# Designing a minibinder against a Chroococcales mobilization protein

The target is a mobilization protein from Chroococcales, or possibly one domain of it.

Target sequence: MIKKDKSSTKKTEIVIVRVTLQEKKRLNQKALRGGTNVSEWIRRTALDKELPTPKSDRQLYANLLLIYDSLKTLRLQVKDESEEAYKNLDLIQSLLKTMIQRFLNH

Starting binder sequence: SDDDDELRRLVSAAESRIDDAADSLKPVKNSAIKRSLYNIYVALGGEPGGFDDIDLDEVRDLIKSILREAYDHVKSIRRSR

Folding the sequences together gives this model.
């Protein structure tokens, strides 16, 4: 049996967040899938999550390596499908390699 | 500093090339490629939907956000000295 003080559930305050059109579309989709409106979806998600802690250098490095390896695989898969996609992914690989090296050197 | 300026330029260049890659991948209909995009999205912490729901714009934006987060982290450390 849950006992709650119902007087504490009144919402009287507003927080304003600017989003891009694409972000708004994605928030609408997430709220719809969750059976709620965007405002309630944002509020629940933000309040249910811990405040973001800074990721460690190890976590950020791991994320960059994961992107690098994943795009390397994707580049090989598109090689015979689209020369344009292959070239774009190759350029990204080169830039990522440089970024990762600069990240490690601080 | 010079290192911060160089990293900022690299992140911006990578973001631009990620946009170009997304555009060049939109006409590709190969299901193995769509599966790879789904796997990338999930591995990077994207919320999984159905296999048919993968949106190339979401994959693009997730990758860009990770690159920007890494840049902001490095900038934050150097600013604190």
């Amino acid at each position: 049996m849950i006992k709650k003080d119902k007087s504490s559930t009144k919402k009287t305050e507003i927080v304003i967040v600017r989003v891009t059109l694409q972000e708004k579309k994605r928030l609408n989709q997430k709220a719809l899938r969750g059976g709620t409106n965007v405002s309630e979806w944002i509020r629940r998600t933000a309040l249910d999550k811990e405040l973001p802690t800074p990721k460690s250098d190890r976590q950020l490095y791991a994320n960059l390596l994961l992107i690098y390896d994943s795009l390397k695989t994707l580049r090989l898969q598109v090689k015979d499908e689209s020369e344009e996609a292959y070239k774009n992914l190759d350029l990204i690989q080169s830039l990522l390699k440089t970024m990762i090296q600069r990240f490690l050197n601080h | 500093s010079d290192d911060d300026d160089e990293l900022r330029r690299l992140v911006s260049a990578a973001e631009s090339r990620i946009d170009d890659a997304a555009d060049s991948l939109k006409p590709v209909k190969n299901s193995a490629i769509k599966r790879s995009l789904y796997n990338i999205y999930v591995a990077l912490g994207g919320e999984p939907g159905g296999f048919d729901d993968i949106d190339l714009d979401e994959v693009r934006d997730l990758i860009k956000s990770i690159l920007r987060e890494a840049y902001d982290h490095v900038k934050s450390i150097r600013r604190s000295r």

All structures and binding effects here are computed, and only experiments could confirm them.

## The binder's third and first helices

What does H73->R do, where the binder's histidine hydrogen-bonds to target D57 and rests against L60 and F103?

It is predicted to strengthen binding, and the variant becomes the working design. R73 keeps both hydrophobic contacts and forms a salt bridge with target D57, while binder L10 gains contact with target L95. Arginine's dependable positive charge probably suits the aspartate better than a mostly neutral histidine does.

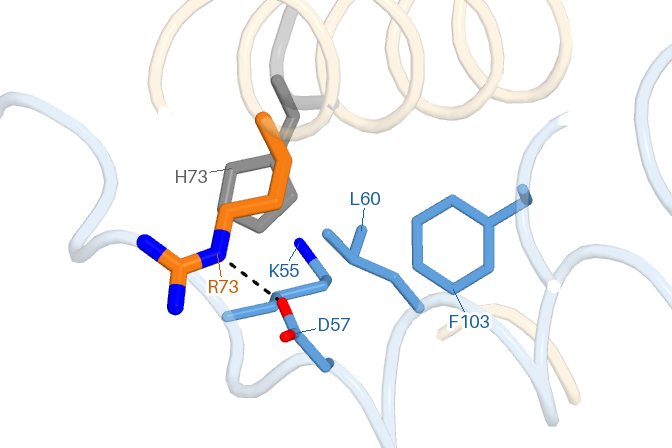
H73->R beside target K55, D57, L60 and F103, with the old side chain gray, the new one orange and target residues blue. Each close-up shows one of several predicted models, with close polar atoms joined by dashes; the text follows the consensus of the predictions, so the two can differ.

How does S24->H fare, given that this first-helix serine touches target E84 and A85 and hydrogen-bonds to N88?

It ranks far worse. H24 still touches E84 and A85, but neither it nor the binder's D20 backbone bonds to target N88. Binder R17 picks up that partner, apparently without compensating. The ring may be too bulky for serine's niche.

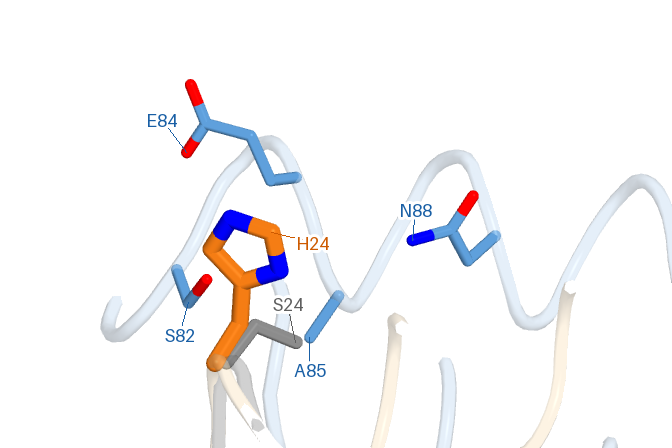
S24->H near target S82, E84, A85 and N88, with the old binder laid onto the new pose.

## Across the helical face

Binder L10 lies against target L95, T98 and M99, binder L37 grazes target L74, and binder L44 meets target N63, L66 and I67. What follows from L10->K, L37->F and L44->G?

Predicted binding weakens sharply, and no reliable complex emerges. A charge among hydrophobic residues and a glycine within a helix are both plausible causes, but the trial cannot separate the mutations.

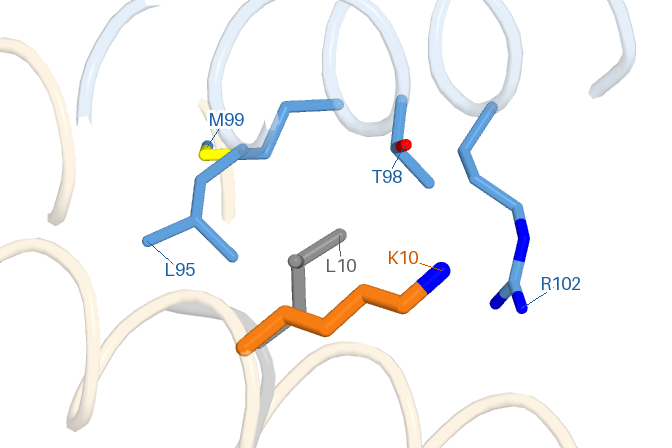
L10->K near target L95, T98, M99 and R102, with the variant laid onto the earlier pose.

What about N30->K, I40->L and L67->P, which replace a loop residue hydrogen-bonded to target E81 and helical residues touching target S70 and target L96 and M99, respectively?

The combination ranks far worse, with the binder's placement uncertain. Proline could distort the third helix, though either other mutation may contribute.

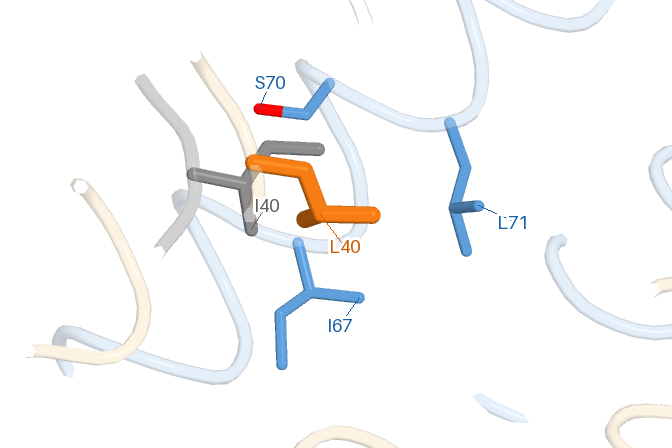
I40->L beside target I67, S70 and L71.

Binder L7 touches target R102, binder A21 brushes target N88, L89 and I92, and binder D61 forms a salt bridge with target R26. How do L7->V, A21->G and D61->S perform?

Together they are predicted to weaken binding greatly, leaving no trustworthy contacts to inspect. Valine and glycine may destabilize the first helix, and serine cannot supply the salt bridge.

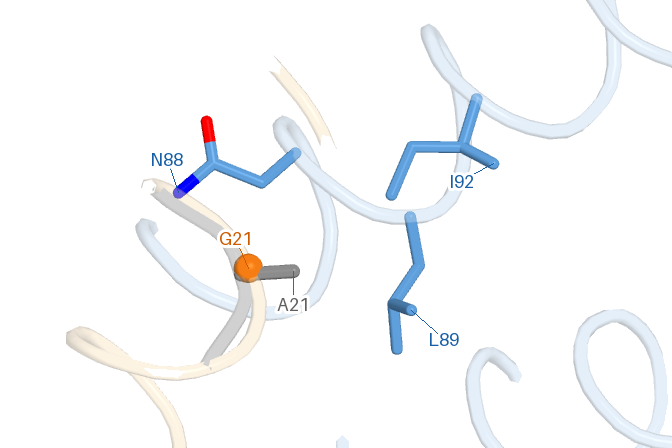
A21->G near target N88, L89 and I92, with the variant laid onto the earlier pose.

What happens when L7->K, beside target R102, accompanies A70->L, against target L64 and F103, and R73->P, at the salt bridge to target D57?

This variant also ranks far worse and cannot be placed reliably. Lysine might repel target R102, while proline removes a charge and may bend the helix. The working design still carries only H73->R.

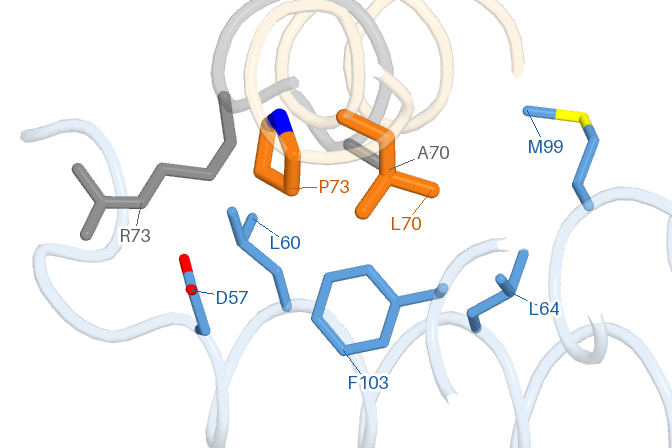
A70->L and R73->P beside target D57, L60, L64, M99 and F103.

## The first helix and a loop

What does L7->E do alone, replacing the leucine that leans on target R102?

The design ranks better, and the mutation is carried forward. E7 preserves the contact and adds a salt bridge. Glutamate probably fits because its carbon stem can lie along the arginine while its tip offers the opposite charge.

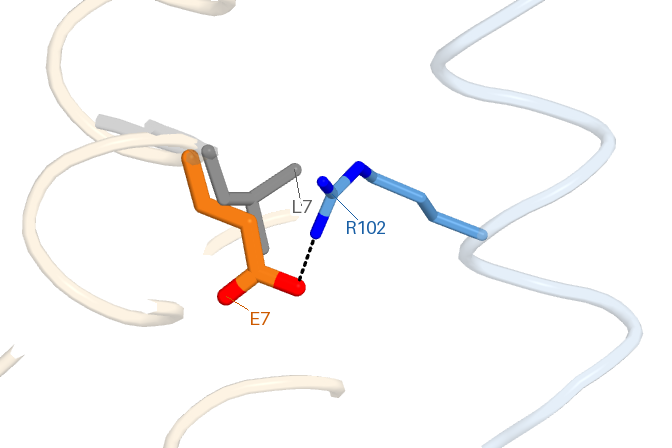
L7->E beside target R102, with the old binder laid onto the new pose.

Binder D20 hydrogen-bonds to target N88 through its backbone. How does D20->Q affect the design?

It is predicted to weaken binding. The backbone bond survives, but binder S24 loses its own bond to N88, suggesting that a side chain can matter through its effect on neighbors.

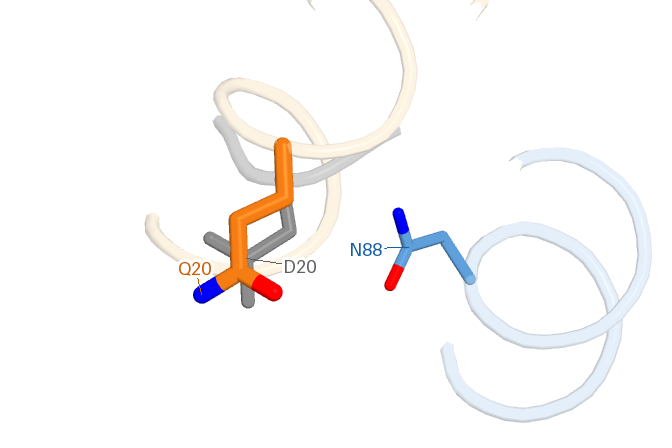
D20->Q beside target N88.

What comes of I18->F, where the binder's isoleucine sits against target I92?

The variant falls far down the ranking, with no dependable bound arrangement. The rigid ring may fit poorly here despite being hydrophobic.

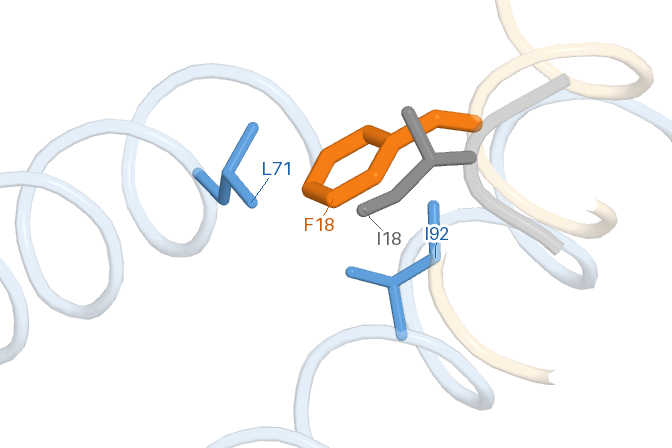
I18->F beside target L71 and I92.

How does the charge reversal E47->K fare, at a loop position with no lasting target contact?

The ranking is essentially unchanged, and the working design keeps E47. Binder A21 gains contact with target L89, but K47 finds no steady partner, which probably explains why its charge matters little.

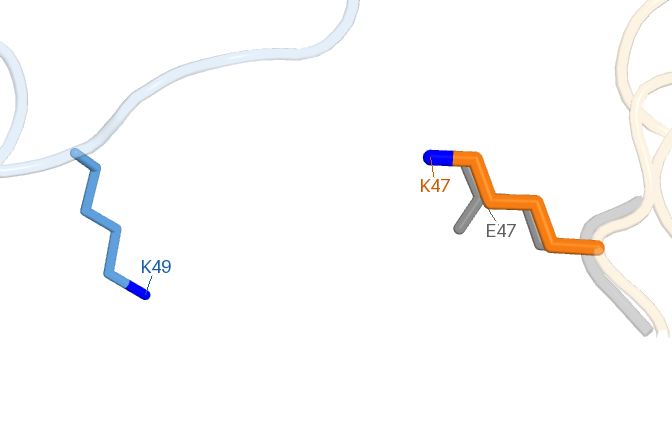
E47->K with target K49.

Binder A13 rests on target L95. What is the effect of A13->V?

Modelled binding weakens. V13 still touches L95, while distant binder V74 loses contact with target H106. The local contacts do not explain the result, although valine favors helices less than alanine does.

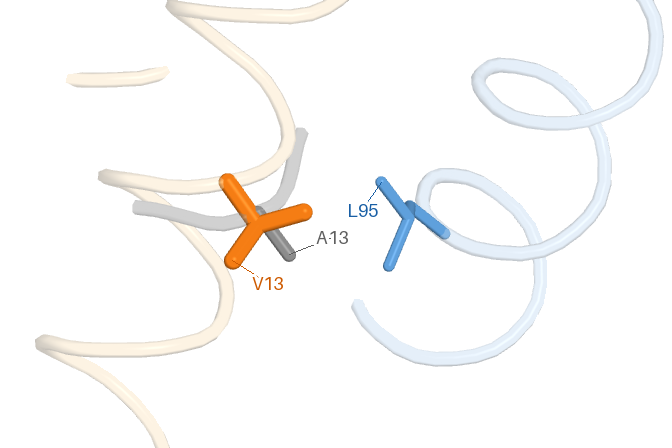
A13->V beside target L95.

## The hydrophobic center and its edges

Binder L25 touches target A85, binder L44 meets target N63, L66 and I67, and binder R73 pairs with target D57 while touching L60 and F103. What do L25->F, L44->I and R73->W bring?

They rank far worse and yield no convincing complex. Tryptophan cannot form the salt bridge, and the other new shapes may disturb packing, so the blame remains unassigned.

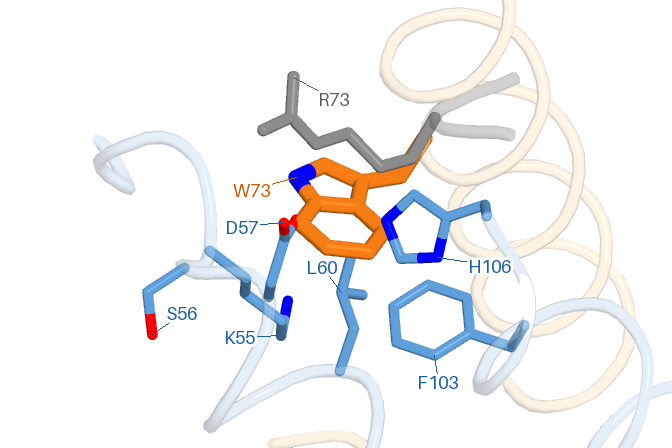
R73->W near target K55, S56, D57, L60, F103 and H106, with the variant laid onto the earlier pose.

What if E6->L, at a salt bridge to target R102, joins L44->Y and I63->Y, at two positions touching target I67?

A large loss of binding is predicted, and the binder's position is unresolved. The tyrosines might crowd each other, and losing the negative charge could add to the cost.

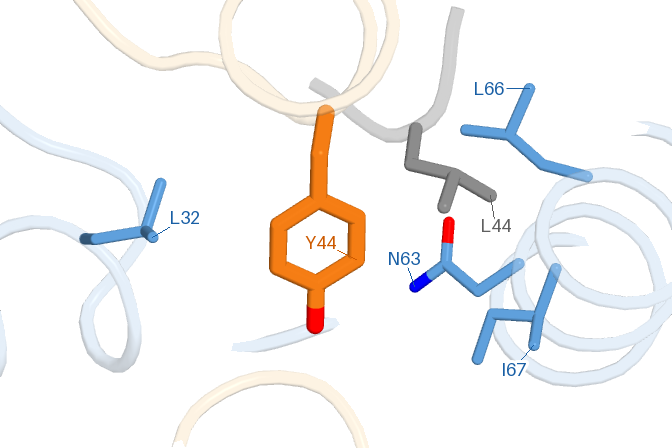
L44->Y with target L32, N63, L66 and I67.

How does L10->T fare alone, replacing the leucine nestled among target L95, T98 and M99?

It ranks far worse. T10 only skims those residues and target R102, although binder V11 gains contact with M99. Threonine is probably too short and polar to cover this patch.

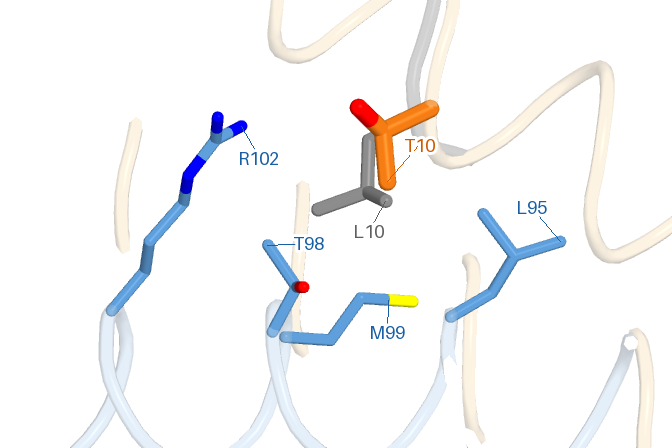
L10->T beside target L95, T98, M99 and R102.

On the binder's third helix, V74 touches target F103 and H106, while binder E58 and S76 have no steady target partners. What results from E58->A, V74->Q and S76->A?

The set is predicted to strengthen binding, and all three enter the working design. Q74 keeps only the F103 contact, and binder D3 gains a salt bridge with target R102. The new residues may also stabilize the helix, but none can be credited individually.

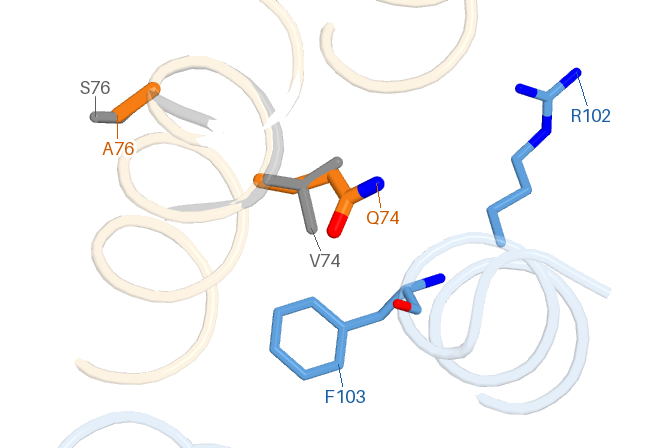
V74->Q and S76->A near target R102 and F103, with the old binder laid onto the new pose.

How does I18->F, at the contact with target I92, behave in this updated working design?

It ranks worse, though less severely than before. F18 reaches target L71 as well as I92, but binder L67 loses contact with target L96. The ring may win its extra contact at the expense of packing nearby.

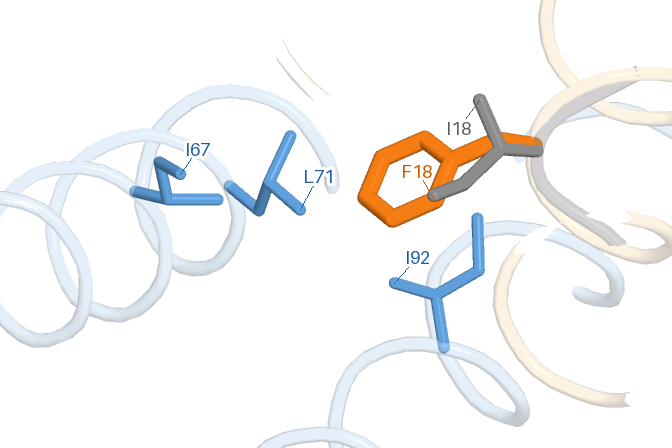
I18->F near target I67, L71 and I92, with the old binder laid onto the new pose.

Binder I33 meets target Q77, V78 and E81, binder I66 touches target I67, and binder A70 touches target L60 and L64. What do I33->V, I66->V and A70->L do?

They are predicted to weaken binding. On the target, V33 trades V78 and E81 for L74, V66 adds N63 and L64, and L70 adds M99 and F103. Among other shifts, binder E7 stops packing against target R102. Broader contact need not mean a better fit, and the responsible mutation is unclear.

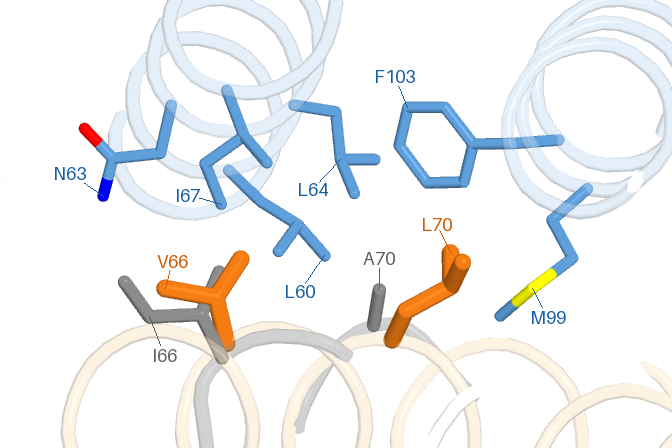
A70->L and I66->V beside target L60, N63, L64, I67, M99 and F103.

What does S24->L do, replacing the serine that touches target E84 and A85 and bonds to N88?

It ranks worse, so S24 stays. As with histidine, the E84 and A85 contacts persist, while target N88 exchanges its bonds to binder positions 20 and 24 for one to R17. Binder D3 and A13 also lose contacts. Both substitutions suggest that a small hydrogen-bonding side chain suits this spot.

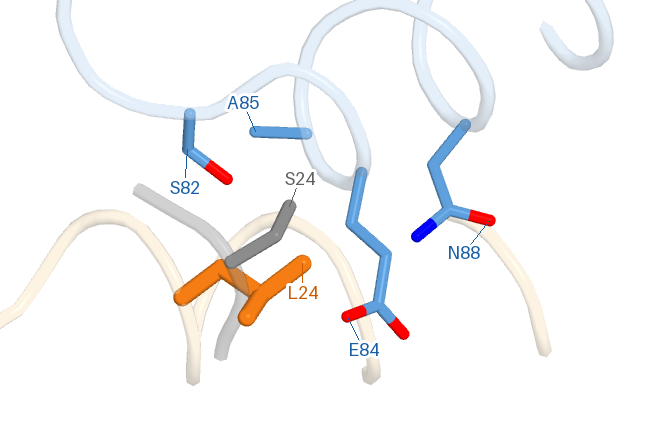
S24->L beside target S82, E84, A85 and N88.

## The whole interface

The best design carries L7->E, E58->A, H73->R, V74->Q and S76->A. It ranks far better than the start, and its interface is confidently predicted.

Final binder sequence: SDDDDEERRLVSAAESRIDDAADSLKPVKNSAIKRSLYNIYVALGGEPGGFDDIDLDAVRDLIKSILREAYDRQKAIRRSR

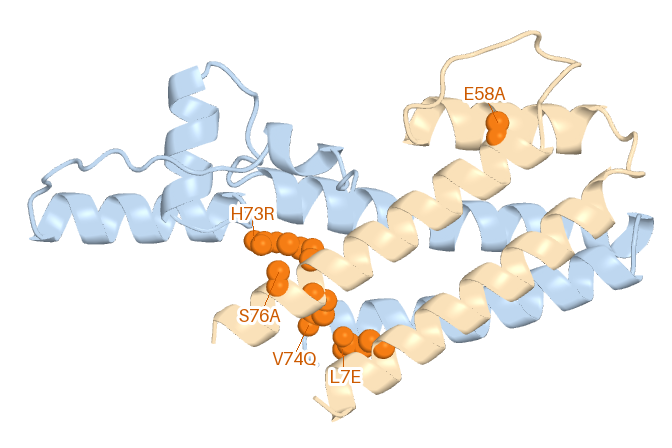
The final complex, with the target pale blue, the binder pale orange and side chains that differ from the start as orange spheres.

The predictions favor a closely fitted hydrophobic center. Binder L10 covers target L95 and T98, binder A13 also meets L95, and binder I18 meets target I92, each outranking its tested replacements. Binder L44, I63 and I66 surround target I67, and binder L67 meets target L96 and M99, though these positions are tested only in combinations.

Around that center, the predictions favor complementary polar groups: glutamate at binder position 7 for target R102, arginine at 73 for target D57, and serine at 24, with D20 nearby, for target N88. They argue against shortening L10 to threonine or enlarging binder positions 13, 18 and 24. Proline or glycine within the helices also looks risky, although that evidence comes entirely from combined mutations.